Scientist: Which surface of the target, a head completion nuclease, does this nanobody cover?

Colleague: A patch of strands, with neighbouring loops and helices. All structures and outcomes here are computed, and none comes from an assay.

Scientist: The target sequence is: MKFKQGIYIPKNPEKYIHSYTKMNEHTEYPVYRSSWELSFFKFCDYSPSITKWSSEPVGIKYFNPVKKRQSTYYPDAMIIRNDITFLIEIKPKSQLPGSNSKSSYDKLSAAVNEAKYNAAKSYCEANNMQFIILSDSFFKS

The starting nanobody, numbered sequentially, is: DVQLQESGGGLVQAGGSLRLSCAASGSNPFTFVGGWWRQAPGKEREFVARIIPGEDPYLADSVKGRFTISIDSAENTLALQMNRLKPEDTAVYYCFALRSGEYWGQGTQVTVSS

Predicted starting complex, target first:
Amino acid sequence: MKFKQGIYIPKNPEKYIHSYTKMNEHTEYPVYRSSWELSFFKFCDYSPSITKWSSEPVGIKYFNPVKKRQSTYYPDAMIIRNDITFLIEIKPKSQLPGSNSKSSYDKLSAAVNEAKYNAAKSYCEANNMQFIILSDSFFKS
Amino acid sequence: DVQLQESGGGLVQAGGSLRLSCAASGSNPFTFVGGWWRQAPGKEREFVARIIPGEDPYLADSVKGRFTISIDSAENTLALQMNRLKPEDTAVYYCFALRSGEYWGQGTQVTVSS
Repeated sequence: MKFKQGIYIPKNPEKYIHSYTKMNEHTEYPVYRSSWELSFFKFCDYSPSITKWSSEPVGIKYFNPVKKRQSTYYPDAMIIRNDITFLIEIKPKSQLPGSNSKSSYDKLSAAVNEAKYNAAKSYCEANNMQFIILSDSFFKS
Repeated sequence: DVQLQESGGGLVQAGGSLRLSCAASGSNPFTFVGGWWRQAPGKEREFVARIIPGEDPYLADSVKGRFTISIDSAENTLALQMNRLKPEDTAVYYCFALRSGEYWGQGTQVTVSS
């Protein structure tokens, strides 16, 4: 991967909510790990309809079918827009469940991602939230 | 989960108008974003328009000023108003929504004759 991790410093810090998950315990600002995450952080920061947002807001337990054990999944973001709370995952289409990818890496990632996303859907139902996966079509538009 | 169905396609003369509609079964899938993409014969599917509730619509440069996208939350429908149609707009038009994945309609044919 050619791009690097970095810290995104919000231009509208009043909108940003620091989460206290394990992923964020040593930084006051969100960490992006891909160019798509950086683009999404900018979208959250500058979008007037988004009133609050956070990065890696919560750990969700799921059974990892590849590792055969319980694991913890951290969705990429949470946003509040028009009084609706969305839990956000950013993922290439090739790694989504039901992908047509021929890569064995992508097939294994899709299986793990299916387990994560089923757990995320249940979490969102229990917390009056909507689970959203942003993929190629969102970032290429 | 969610099924999307397009309607409103057809044959129209250049300079004419069409209104595409996309109806959703089940819960409203357009709460985060709804959009339209199109695919002409021999070409890759290309972006046409999207709308994020509460924000200004975003349209491809090739259709700006001619197309308008909207969401009717009461009807759970996404619409694309297409004005001043050109032969280059001929394509299958696909409705698109984001939830726990990408949801696509089956497509509706738009044919613009010169």

The binder starts without a reliable pose, so its contacts are unknown. How do F32L in CDR1 and S100L in CDR3 alter recognition?

Colleague: Predicted recognition worsens. There is still no dependable pose to explain why.

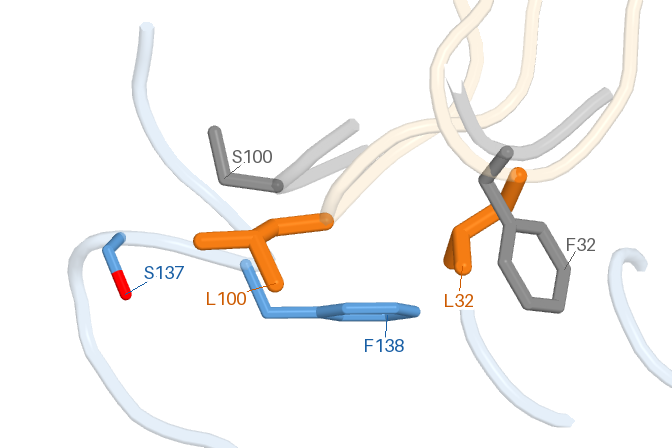
F32L and S100L near target Ser137 and Phe138, with old side chains gray, new ones orange and target residues blue. These views use one predicted model apiece and draw its polar contacts as dashes; the text goes by what most predictions agree on, which may be fewer bonds.

Scientist: What is the net effect of P53S and Y58K in CDR2, with F96Y in CDR3?

Colleague: A predicted loss in binding, again without a settled pose.

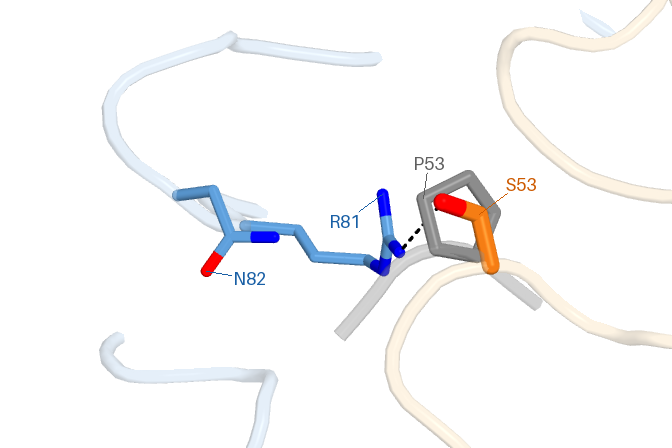
P53S near target Arg81 and Asn82.

Scientist: Do E55D and E102D, shortening acids in CDR2 and CDR3, make it stick better?

Colleague: No, predicted binding stays roughly level and the pose remains uncertain. We keep the starting design.

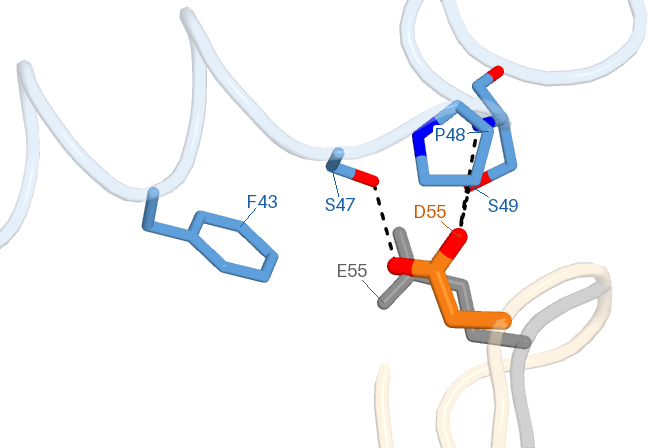
E55D near target Ser47, Pro48 and Ser49.

Scientist: Estimate the effect of I52V, E55D and D56P, all in CDR2.

Colleague: They likely improve binding, giving the best design so far and a credible pose. Binder Val52 packs against target Phe43 and Arg81, Asp55 hydrogen-bonds to target Ser47 and Ser49, and Pro56 rests on target Pro48. Proline may stiffen CDR2 against that loop, though no change is isolated.

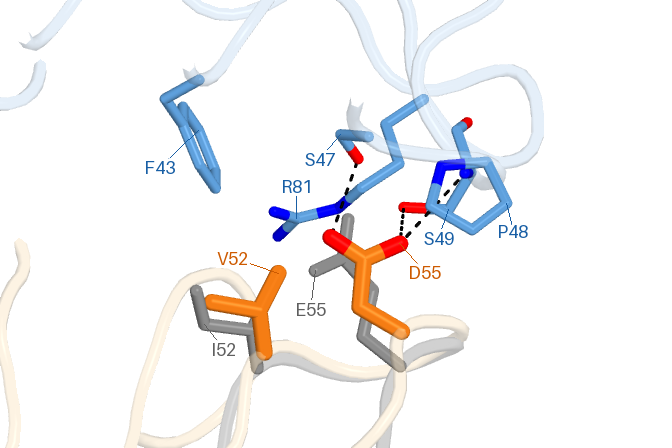
E55D and I52V near target Phe43, Ser47, Ser49 and Arg81.

Scientist: Binder Phe32 lies on target Ile79, Arg81, Phe86, Ile88, Ile132 and Leu134. Our Pro53 grazes target Arg81, and our Leu98 meets target Phe138. Would F32Y, P53A and L98F make the complex more or less stable?

Colleague: Far less stable, in the prediction, with no reliable pose. Tyrosine's hydroxyl may suit that greasy patch poorly, but the other changes could also be responsible.

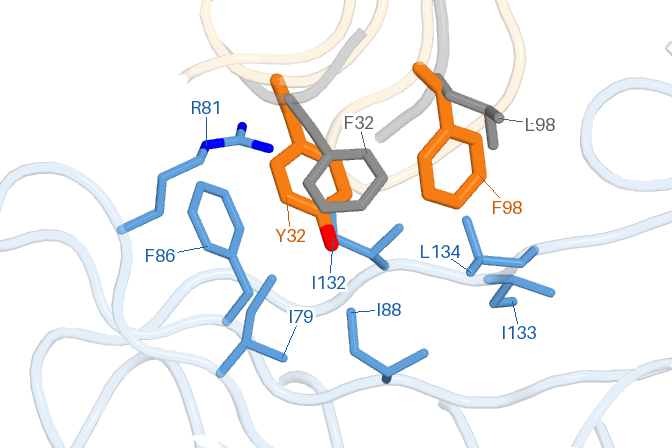
F32Y and L98F on the earlier pose, near target Ile79, Phe86 and Leu134.

Scientist: With Phe32 still on that patch, and our Arg50 in CDR2 hydrogen-bonding to target Ser141, how do F32W and R50I change affinity?

Colleague: They probably lower it sharply, and the pose becomes uncertain. Tryptophan may be too bulky, and isoleucine cannot make arginine's hydrogen bond.

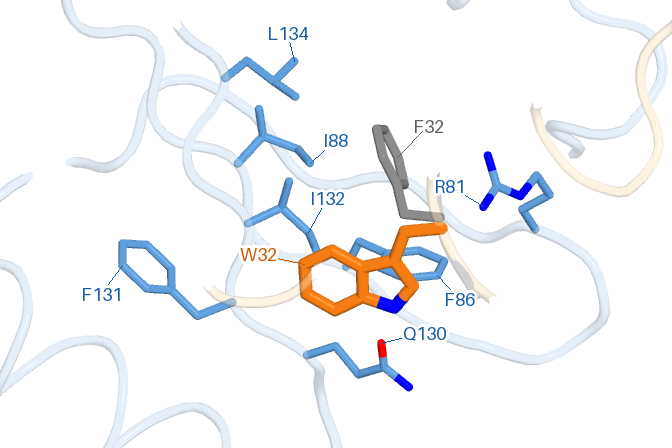
F32W on the earlier pose, near target Phe86, Ile88 and Ile132.

Scientist: In CDR3, Leu98 touches target Phe138, while Gly101 has no lasting contact. How do L98I and G101R alter recognition?

Colleague: Predicted recognition improves greatly, so both stay. Our Ile98 reaches target Leu134 as well as Phe138, although Phe32 stops packing against target Arg81. Isoleucine's branching may fit better, but Arg101 could help indirectly despite making no steady contact.

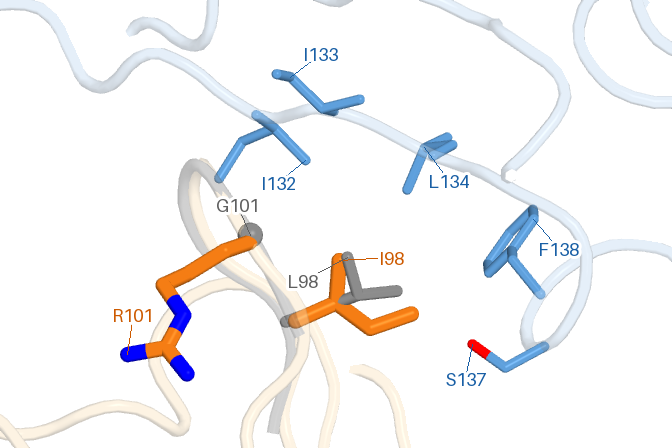
L98I and G101R near target Leu134 and Phe138.

Scientist: Our Pro53 backbone now hydrogen-bonds to target Arg81, and our Gly54 brushes target Pro48 and Ser49. What is the net effect of P53T and G54T?

Colleague: A large predicted loss, with no trustworthy pose. Two branched side chains may distort this turn.

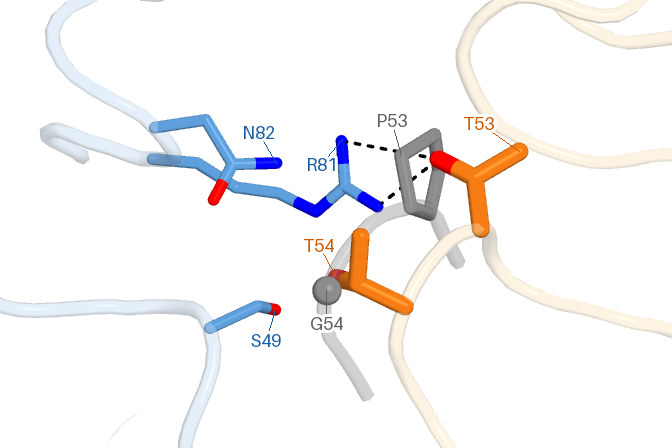
P53T and G54T near target Ser49, Arg81 and Asn82.

Scientist: Binder Tyr58 skims target Ser141, and binder Ser100 pairs backbones with target Phe131. Do Y58S and S100A help it stick?

Colleague: No, predicted binding is much worse, and the pose is unresolved. The contacts explain little, since alanine could keep a backbone bond.

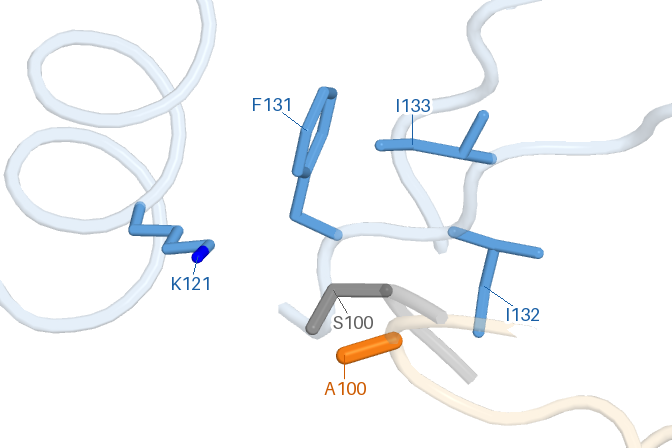
S100A near target Phe131, Ile132 and Ile133.

Scientist: Our Val33 in CDR1 has no steady contact, and our Glu102 hydrogen-bonds to target Ser137. Your estimate for V33A with E102D?

Colleague: They likely improve binding, and both carry forward. Asp102 bonds to both the side chain and backbone of target Ser137, perhaps thanks to its shorter reach. Ala33 makes no steady contact, but framework Trp37 gains target Ser137 and Phe139. Our Phe32 trades target Phe86 and a backbone bond to Arg81 for Phe138.

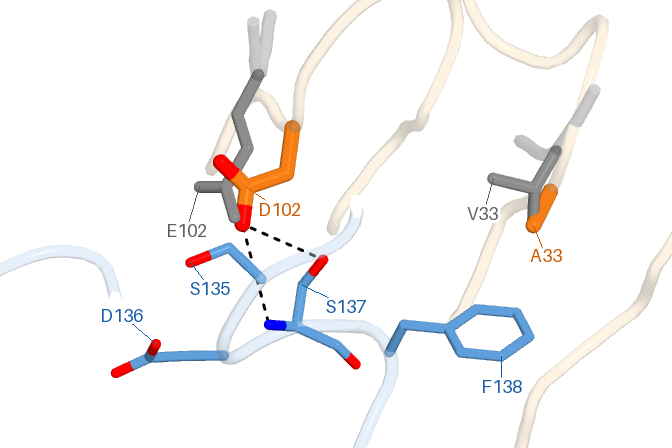
E102D and V33A near target Ser137 and Phe138.

Scientist: Our Thr31 backbone bonds to target Arg81, and Gly54 still brushes target Pro48 and Ser49. Is the complex more stable with T31I and G54S?

Colleague: About equally stable, as modelled, so neither stays. Ile31 keeps the backbone bond and Ser54 bonds to target Asn82. Phe32 gains contacts while Pro53 loses its bond, so the effects may cancel.

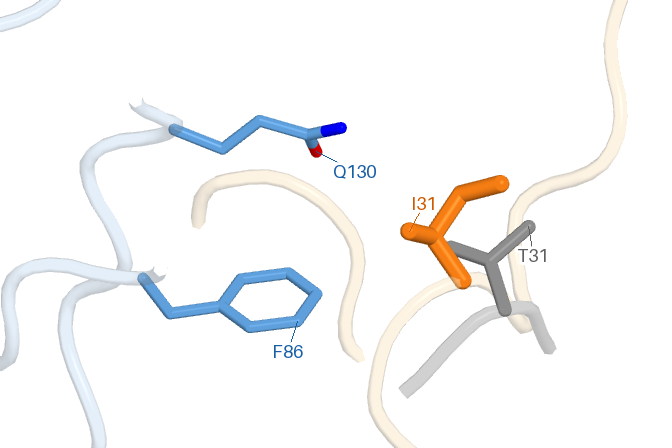
T31I near target Phe86 and Gln130.

Scientist: Phe32 sits on target Ile79, Ile132, Leu134 and Phe138. Our Arg50 bonds to that phenylalanine's backbone, and our Asp102 holds target Ser137. How do F32L, R50N and D102Q change affinity?

Colleague: They probably lower it greatly. The binder shifts, putting Leu32 on target Val58 and Met129, Asn50 on target His18, and Gln102 on target Lys52. Altering three anchors together may leave too little holding the original site.

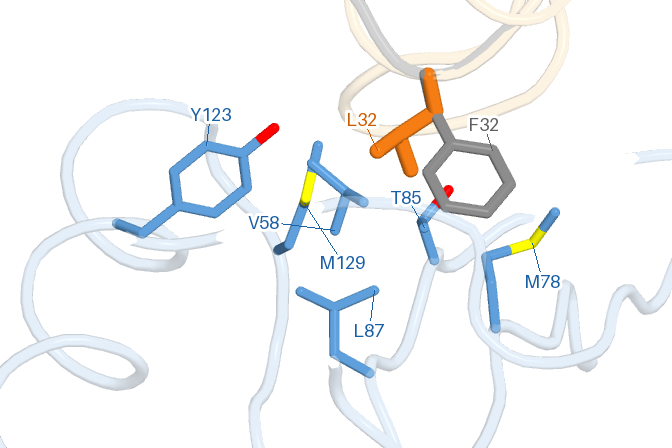
F32L, with the old binder laid onto the new pose, near target Val58 and Met129.

Scientist: With Phe32 on its patch and our Pro56 against target Pro48, how do F32E and P56L alter recognition?

Colleague: Predicted recognition worsens greatly. Glu32 forms a salt bridge with target Arg81, but that apparently cannot repay putting a charge among hydrophobic residues. Leu56 also loses the proline's contact.

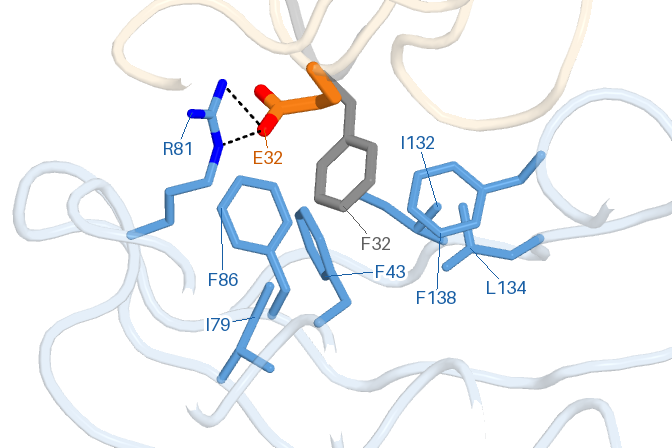
F32E near target Arg81, Phe86 and Ile132.

Scientist: Gly54 lightly touches the target's Ser49 loop, and our Phe96 packs against target Ser137. What is the net effect of G54S and F96Y?

Colleague: A large predicted loss, leaving no reliable pose. G54S was tolerated alongside T31I, so suspicion falls on tyrosine's added hydroxyl.

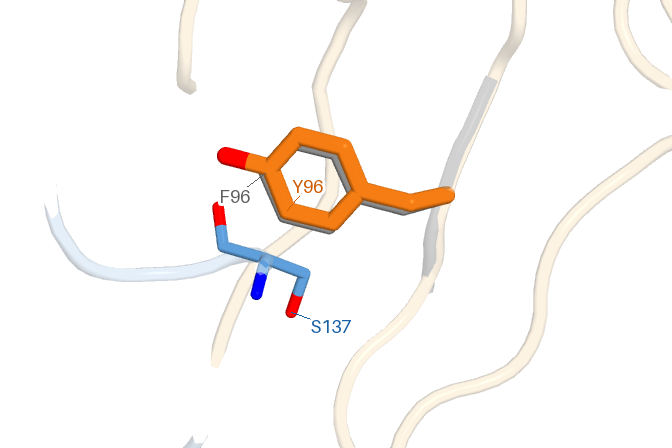
F96Y on the earlier pose, near target Ser137.

Scientist: Our Gly34 in CDR1 has no steady contact, Arg99 grazes target Ile132, and Ser100 now pairs backbones with target Ile133. Do G34A, R99P and S100N make it stick better?

Colleague: Yes, predicted binding improves, and all three stay. Their contacts are unchanged, but Phe32 regains target Phe86, Ile88 and its backbone bond to Arg81, while leaving Phe138. Pro53 loses its bond. Alanine and proline may stiffen the loops helpfully.

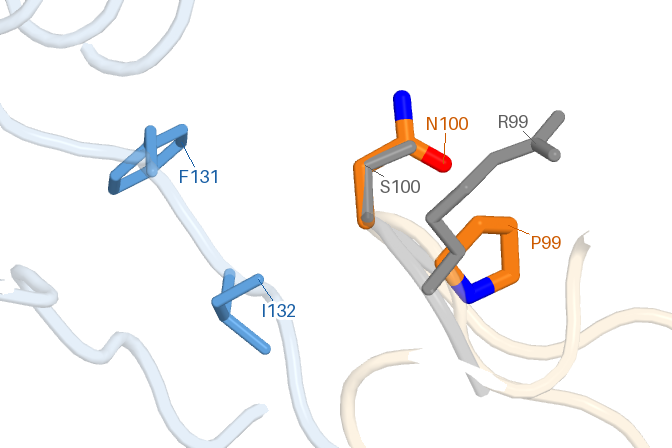
S100N and R99P near target Phe131 and Ile132.

Scientist: Arg50 holds target Phe138, Gly54 grazes target Ser49, and our Tyr58 now packs against and bonds to target Lys140. Your estimate for R50K, G54N and Y58R?

Colleague: They likely impair binding. Lys50 keeps arginine's contacts and Asn54 touches little, but Arg58 puts a positive charge beside target Lys140, suggesting repulsion.

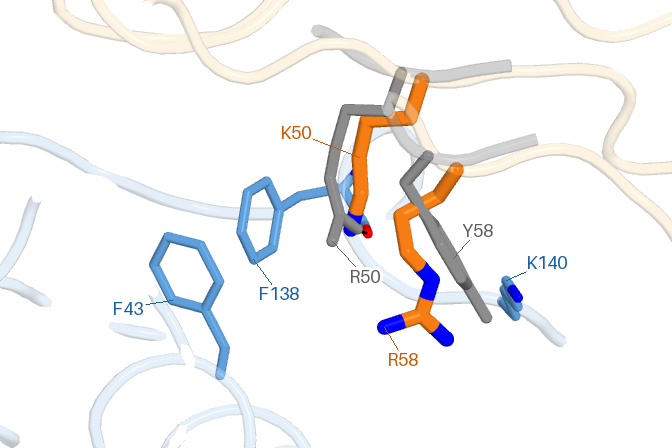
R50K and Y58R near target Phe138 and Lys140.

Scientist: Which design is best overall?

Colleague: The one from the G34A, R99P and S100N round, predicted to bind far better than the start: DVQLQESGGGLVQAGGSLRLSCAASGSNPFTFAAGWWRQAPGKEREFVARIVPGDPPYLADSVKGRFTISIDSAENTLALQMNRLKPEDTAVYYCFAIPNRDYWGQGTQVTVSS

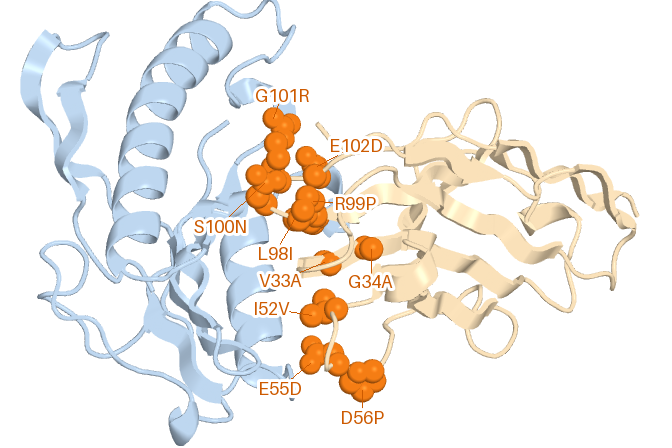
The final complex, with the target pale blue, the binder pale orange and changed side chains as orange spheres.

Scientist: What does this target want from a binder?

Colleague: The predictions favor hydrophobic packing ringed by hydrogen bonds. Binder Phe32 covers the patch around target Ile79, Phe86 and Ile132, with branched Ile98 against target Leu134 and Phe138. In CDR2, Val52 and Pro56 supply compact packing, while Asp55 bonds to target serines. The target's tail, Ser137 to Lys140, takes our aromatic Trp37, Phe47, Tyr58, Phe96 and Trp104, plus hydrogen bonds from Arg50 and Asp102. The backbone at binder position 100 pairs with a target strand.

The predictions argue against replacing Phe32 or Pro53, adding a hydroxyl at 96, or placing positive charge at 58. Those changes always came with others, so the blame for each remains an inference.